# Side-chain changes in a minibinder against a freshwater metagenome protein

The target is an unannotated protein from a freshwater metagenome, and the sequence used may be just one domain of it. Its binding site consists mainly of loops and the strands beside them.

Target sequence: MKLRALALAITIALLPQLGTSAANAHAQLTSANPKQKSVVTVLPKKVVLQFNEDLINLEPGNQLRVIDPKGKAVHNGTATVFGNQLSVALRTSKVLGKYRVSYRAISADGHPITGNYEFTLRAKPKK

Starting binder, 64 residues: SDEMPPSEEIYLAFTYAVGVRGLREKAEIEEFLREHFAYPLAERRRLLAEMRRELAEVERRRAQ

Folding the sequences together gives this model.
Amino acid sequence: MKLRALALAITIALLPQLGTSAANAHAQLTSANPKQKSVVTVLPKKVVLQFNEDLINLEPGNQLRVIDPKGKAVHNGTATVFGNQLSVALRTSKVLGKYRVSYRAISADGHPITGNYEFTLRAKPKK
Amino acid sequence: SDEMPPSEEIYLAFTYAVGVRGLREKAEIEEFLREHFAYPLAERRRLLAEMRRELAEVERRRAQ
């Protein structure tokens, strides 16, 4: 019990930097539009990510990239910070399949939040 | 990418802004960071080395 408790305490103290940071709070993505793993029939004009903390408005510190199913970038320009939101405009695209979203957001406490997810563009059903 | 500053540099400069310069307002911290990243790389490296030394001094004084 003591050796496990000591090793766990050391691991916690030594590894906060490997995932979400800080012992007290973990800055996290709380919502996305399009949502993670969702299916859409129209590519939106932008991707919007919302976090549980305000972000540092620092360019080029924040990043939001969107890659189409063929590996082509469809984000247009650099990411914009507004409060706790990170967004990027999208170029028009009709390539069907999985789009990959990748991001880095700098929390107001200075820690980076990184991640990625996918959403799918499919054709509209015919009437 | 090569264009993005390393997250470690951002966090170090953030920690310096709060811990040494005493900045508390988000806008002040953002202005400090924007000024830091406007310097050429060689000057940024020099500034980061100085920031590390000053942070270590602050931490040493706390341990006394």

The binder met the target's Leu55–Pro60 loop, Gln63 and Arg104–Pro112 stretch with its N-terminal loop and first two helices. All structures and outcomes here are model predictions, and none was checked by experiment.

Each step was made on the best design so far and compared with it, and changes were dropped unless described as kept. Residues belong to the binder unless assigned to the target.

## Step 1

Phe14→Val in the first helix was paired with Leu33→Glu in the second. Phe14 had rested on the target's Ile56 and Ala108–Gly110, and Leu33 on its Leu58. The variant was a far poorer predicted binder, with no reliable placement on the target. Shrinking one hydrophobic contact and charging another could each have been responsible.

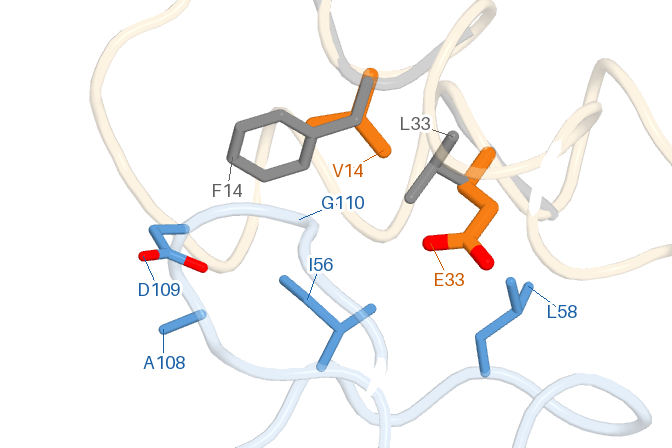
Phe14→Val and Leu33→Glu on the earlier pose near target Ile56, Leu58 and Ala108–Gly110, with old side chains gray, new ones orange and target residues blue. Each close-up shows one of several predicted models, with close polar atoms joined by dashes; a bond that most other predictions lack is treated as absent in the text.

## Step 2

Tyr11→Val replaced a first-helix ring that lay against target Gly110 and His111 and hydrogen-bonded to the latter. Arg34→Lys altered a second-helix residue bonded to the backbone of target Asn57. Predicted binding was essentially unchanged. In a shifted pose, Val11 met target Pro112, while Lys34 only grazed target Asn57 and Leu58. Neither original hydrogen bond appeared essential.

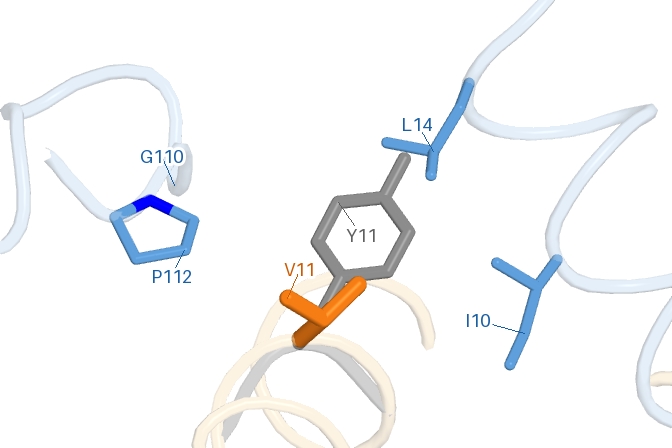
Tyr11→Val near target Gly110 and Pro112, with the old binder laid onto the new pose.

## Step 3

Pro5→Leu came with Ile10→Tyr. In the N-terminal loop, Pro5 had touched target Pro60 and made a backbone hydrogen bond to target Arg104; Ile10, in the first helix, had contacted target Ile106. The pair was predicted to impair binding severely, and no dependable pose emerged. A loosened loop or crowding by tyrosine were both plausible causes.

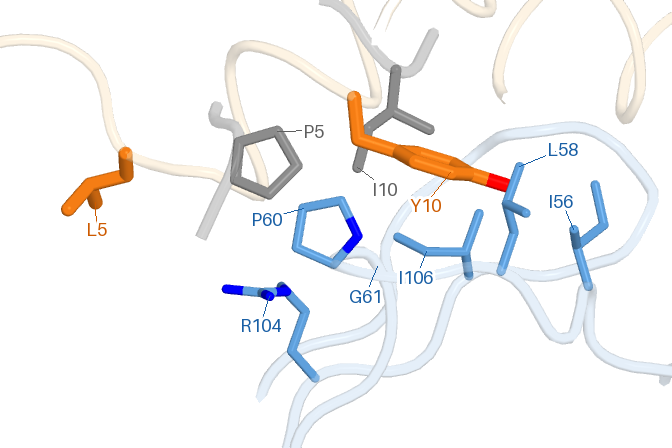
Pro5→Leu and Ile10→Tyr near target Pro60, Arg104 and Ile106.

## Step 4

Ile10→Trp enlarged the residue facing target Ile106. Lys26→Tyr replaced a second-helix side chain that bonded to the backbone of target Leu55 and lay along its Ile56. This design greatly underperformed in silico and could not be placed with confidence. Either ring may have been too bulky.

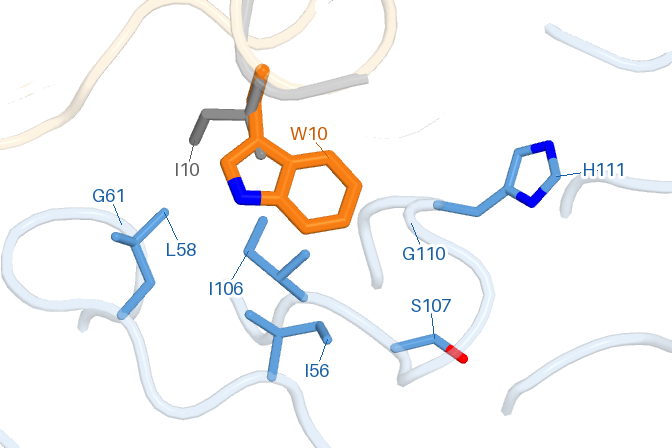
Ile10→Trp on the earlier pose, near target Ile56, Leu58 and Ile106.

## Step 5

Ser7→Asp changed a residue at the start of the first helix, against target Pro112. The modelled interaction got stronger, and the change was kept. Asp7 retained that contact and formed a salt bridge with target Arg104, the likely source of the gain. As the pose shifted, Ile10 reached target Pro112, while Tyr11 lost its hydrogen bond to target His111 and Glu30 left target Ile56.

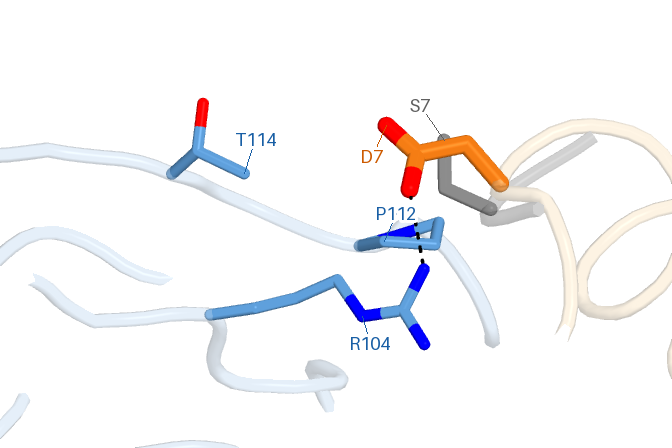
Ser7→Asp near target Arg104 and Pro112, with the old binder laid onto the new pose.

## Step 6

Pro5→Asp put an acid at the loop position that touched target Pro60 and bonded through its backbone to target Arg104. It was predicted to diminish binding sharply, leaving no credible pose. Proline's ring probably supplied both a nonpolar contact and a backbone shape that aspartate could not reproduce.

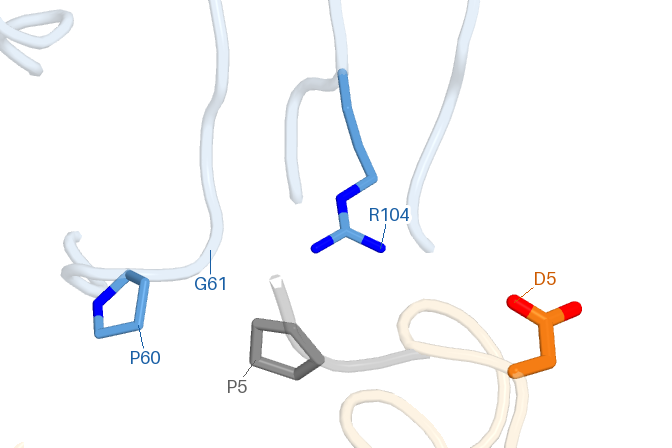
Pro5→Asp on the earlier pose, near target Pro60, Gly61 and Arg104.

## Step 7

Met4→Phe was combined with Phe14→Tyr. Met4, in the loop, had been touching target Gly61 and Gln63, and Phe14 still covered target Ile56 and Ala108–Gly110. The result was a much poorer predicted binder with no trustworthy pose. The added hydroxyl may not have fitted, though the two changes could not be separated.

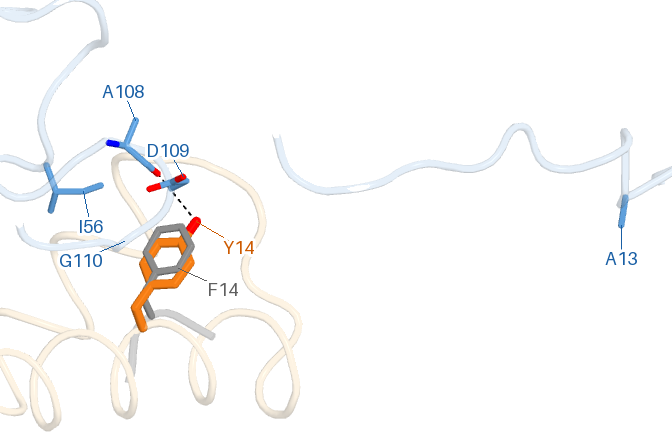
Phe14→Tyr near target Ile56 and Ala108–Gly110.

## Step 8

Glu57→Ile and Arg61→Val replaced third-helix residues that had no consistent contact with the target. The variant underperformed in silico. Neither new residue engaged the target, but the pose moved, taking Phe14 off target Ile56 and bringing Glu30 onto it. Any effect was probably indirect, since β-branched residues suit helices less well.

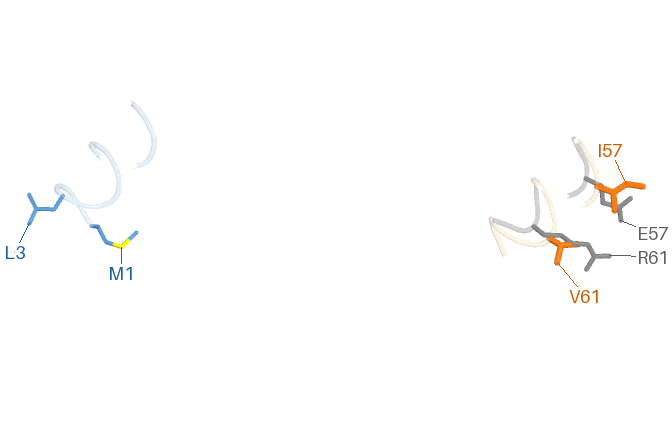
Glu57→Ile and Arg61→Val, shown with target Met1 and Leu3.

## Step 9

Lys26→Ile changed only the residue that bonded to the backbone of target Leu55 and lay along its Ile56. The modelled interaction became far weaker, with no convincing pose. Lysine's long chain and terminal amine apparently served both contacts in a way that neither isoleucine nor the earlier tyrosine could.

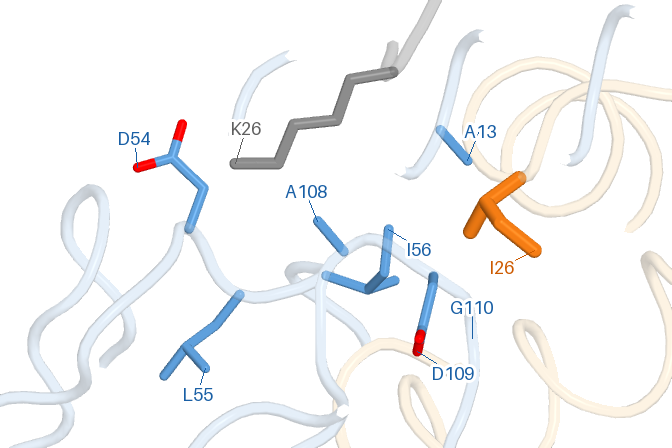
Lys26→Ile on the earlier pose, near target Asp54, Leu55 and Ile56.

## Step 10

Met4→Phe was accompanied by Asp7→Ser. Met4 had contacted target Gly61 and Gln63, while Asp7 had paired with target Arg104 and touched its Pro112. Together they were predicted to improve binding, and both were kept.

In the adjusted pose, Phe4 lay against target Pro60 and made a backbone hydrogen bond to target Gln63. Ser7 hydrogen-bonded to target Arg104 and stayed on its Pro112, while Phe14 lost target Ala108. With serine restored, only Phe4 distinguished this design from the start, so it accounted for the gain over that sequence. Aromatic rings pack well against proline, which may explain why.

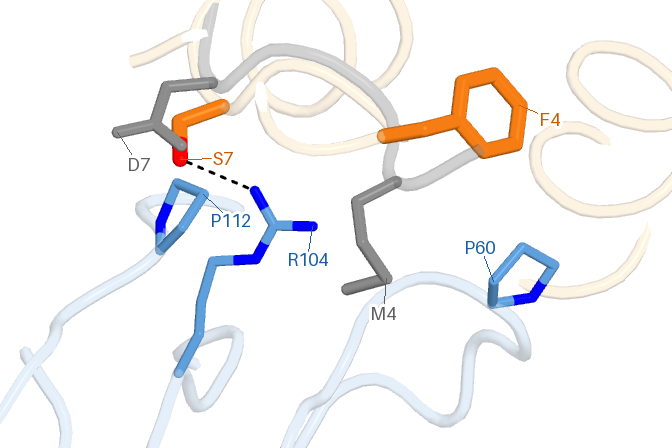
Met4→Phe and Asp7→Ser near target Pro60, Arg104 and Pro112, with the old binder laid onto the new pose.

## Step 11

Phe4→Met removed the ring from target Pro60, and Phe14→His replaced the one on target Ile56, Asp109 and Gly110. Predicted binding was greatly diminished. Met4 touched target Gln63 and Arg104, while His14 kept its predecessor's contacts and added hydrogen bonds to the target backbone at Ala108–Gly110. The pose shifted, and Pro5, Ser7 and Ile10 each lost an interaction. Losing Phe4 probably contributed, and the new polar bonds did not compensate.

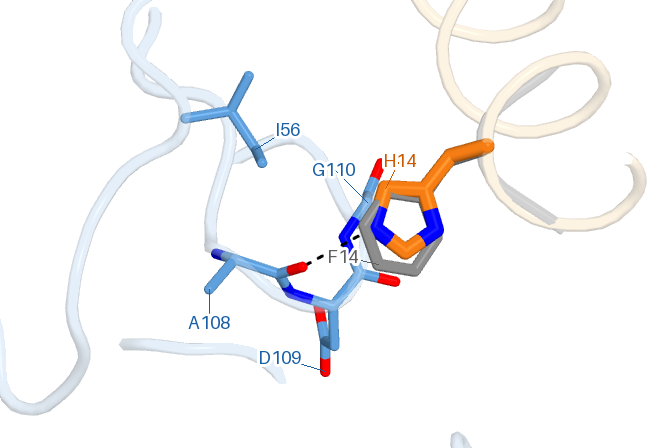
Phe14→His near target Ile56 and Ala108–Gly110, with the old binder laid onto the new pose.

## Step 12

Glu30→Trp replaced a second-helix acid that touched target Asn57 and hydrogen-bonded to its backbone. The design underperformed badly in silico, and its placement was uncertain. Tryptophan cannot accept a hydrogen bond as a carboxylate does, and it may also have crowded the target loop.

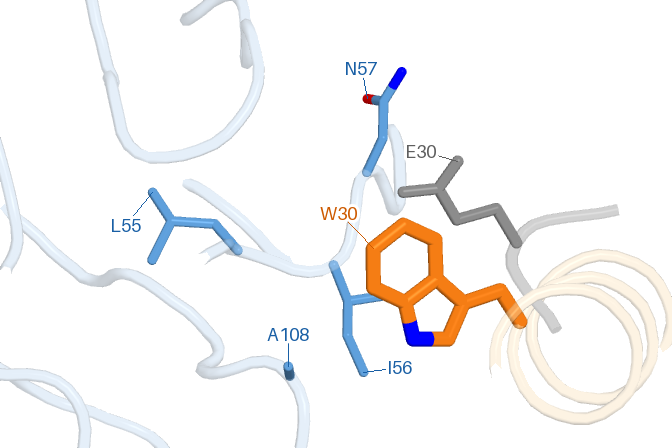
Glu30→Trp near target Leu55, Ile56 and Asn57.

## Step 13

Pro6→Ala altered a loop residue that only brushed target Arg104, and Ser7→Asp replaced the serine bonded to that arginine. The combination was predicted to impair binding heavily. Ala6 remained peripheral and the salt bridge returned, but Phe4 traded target Pro60 and its backbone bond for packing on target Gln63. Ile10 also left target Leu58. Either alanine loosened the loop or Asp7 was a poor partner for Phe4; this step could not tell which.

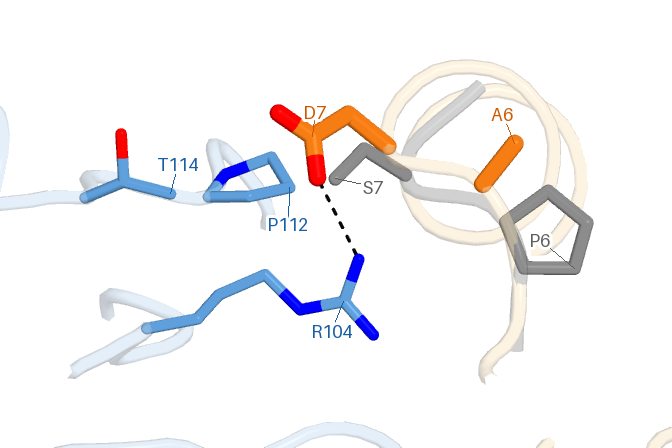
Pro6→Ala and Ser7→Asp near target Arg104 and Pro112.

## Step 14

Val20→Asp changed a first-helix residue with no lasting target contact. It gave a poorer predicted binder. Asp20 made no steady contact either, but the pose moved and Arg34 lost its bond to the backbone of target Asn57. That bond had seemed dispensable in step 2, so the contacts offered no clear explanation.

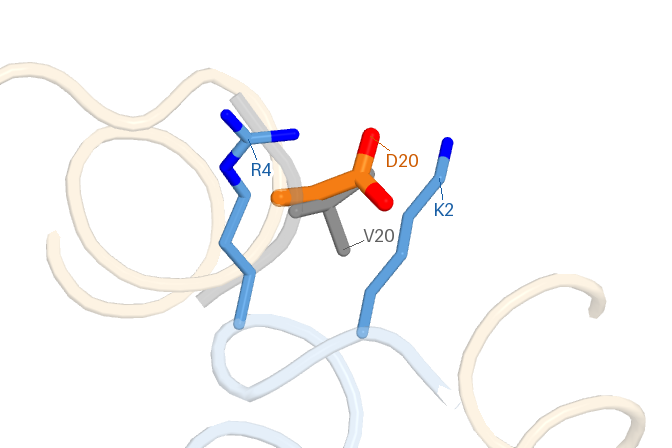
Val20→Asp shown with target Lys2 and Arg4, with the old binder laid onto the new pose.

## Step 15

Glu3→Tyr and Pro5→Thr both fell in the N-terminal loop. Glu3 had hydrogen-bonded to target Gln63, and Pro5 had touched target Pro60 and Gly61 while bonding to its Arg104. The modelled interaction weakened drastically, and no reliable pose was found. The loop may have lost both a polar anchor and its rigidity.

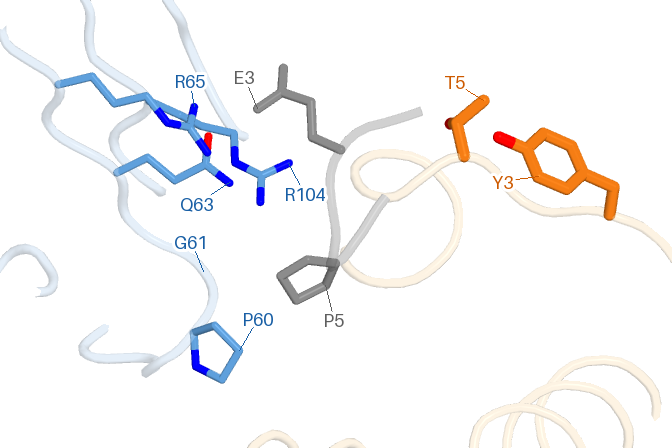
Glu3→Tyr and Pro5→Thr on the earlier pose, near target Pro60, Gln63 and Arg104.

## Step 16

Pro5→Leu, on its own, replaced the ring against target Pro60 and Gly61. The variant was a far poorer predicted binder. Leu5 still reached target Pro60 and kept the backbone bond to target Arg104, but it missed target Gly61, and the shifted pose cost Phe4 its bond to target Gln63. Since a nonpolar replacement was not enough, proline's hold on the backbone probably mattered.

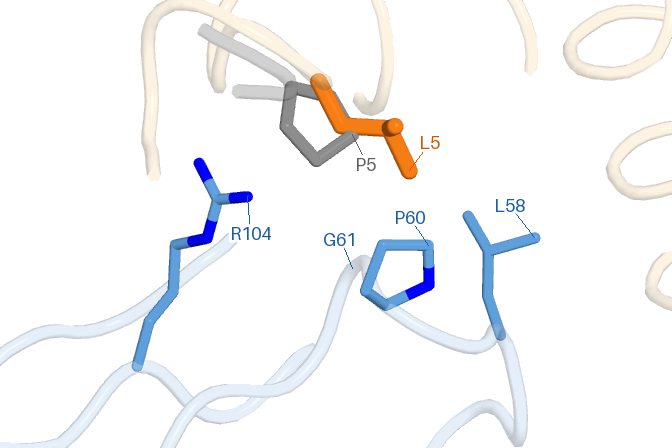
Pro5→Leu near target Pro60, Gly61 and Arg104.

## Step 17

Glu8→Gln changed a first-helix residue without a steady target contact, and Phe14→Trp enlarged the ring on target Ile56, Asp109 and Gly110. The pair was predicted to diminish binding substantially. Gln8 stayed clear of the target, while Trp14 bonded to the backbone of target Ala108 but left its Ile56. Phe4 lost its backbone bond, and Pro5 and Ile10 each lost a contact. The larger ring may have displaced the binder, although it was not tested alone.

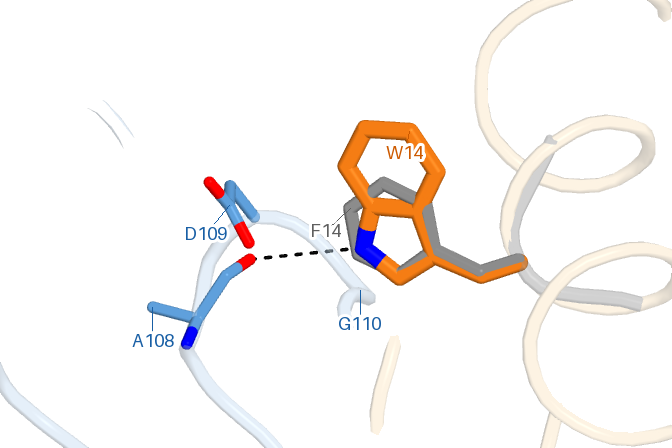
Phe14→Trp near target Ala108–Gly110, with the old binder laid onto the new pose.

## Step 18

Phe4→Trp enlarged the ring on target Pro60, and Arg34→Tyr replaced the side chain bonded to the backbone of target Asn57. This design underperformed by a wide margin in silico. Trp4 kept the backbone bond to target Gln63 but lost target Pro60, and Tyr34 merely skimmed target Leu58 and Glu59. The pose shift also took Ile10 off target Pro112. Neither ring appeared to find a good seat.

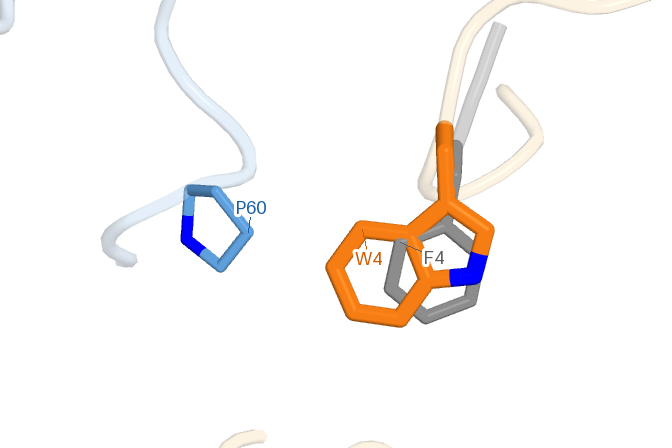
Phe4→Trp near target Pro60, with the old binder laid onto the new pose.

## Step 19

Glu3→Asn shortened and neutralized the loop residue bonded to target Gln63. The modelled interaction got weaker. Asn3 scarcely reached target Pro60, and Phe4 moved from that proline onto target Gln63 and Arg104, losing its backbone bond. Pro5 left target Gly61, although Phe14 regained target Ala108. Glutamate's longer reach probably helped hold the loop in register.

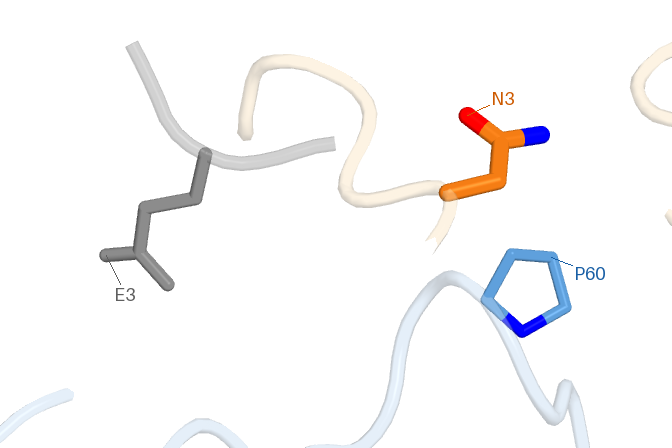
Glu3→Asn near target Pro60, with the old binder laid onto the new pose.

## The best design and what the target wants

The best design came from step 10. It differed from the start only by Met4→Phe, yet it was a far better predicted binder, with a confidently modelled interface.

Final sequence: SDEFPPSEEIYLAFTYAVGVRGLREKAEIEEFLREHFAYPLAERRRLLAEMRRELAEVERRRAQ

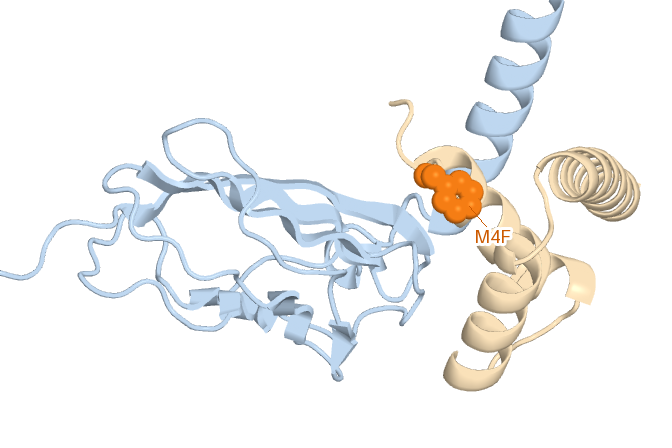
The whole final complex, with the target pale blue, the binder pale orange and the Met4→Phe side chain as orange spheres.

The predictions favored a well-ordered N-terminal loop: Glu3 reaching target Gln63, Phe4 against target Pro60, and Pro5 presenting its backbone to target Arg104. Every variant lacking Pro5 did far worse. Position 7 suited a small polar partner for that arginine, with aspartate favored alongside Met4 and serine present in the best design.

On the helices, the models favored Ile10 against target Leu58, Ile106 and Pro112, and Phe14 against target Ile56, Asp109 and Gly110. Leu33 and Phe37 also covered target Leu58. Evidence here was less direct, since positions 10, 14 and 33 were only changed in pairs and Phe37 was never varied. Lys26 and Glu30 supplied long, charged side chains that bonded to the target backbone at Leu55 and Asn57, whereas Tyr11 and Arg34 tolerated valine and lysine together.

The predictions argued against larger rings at positions 4, 10 and 14, hydrophobic replacements at 26 and 30, and assuming that residues outside the interface are free to change. Extra hydrogen bonds or a salt bridge did not rescue variants that lost the surrounding packing.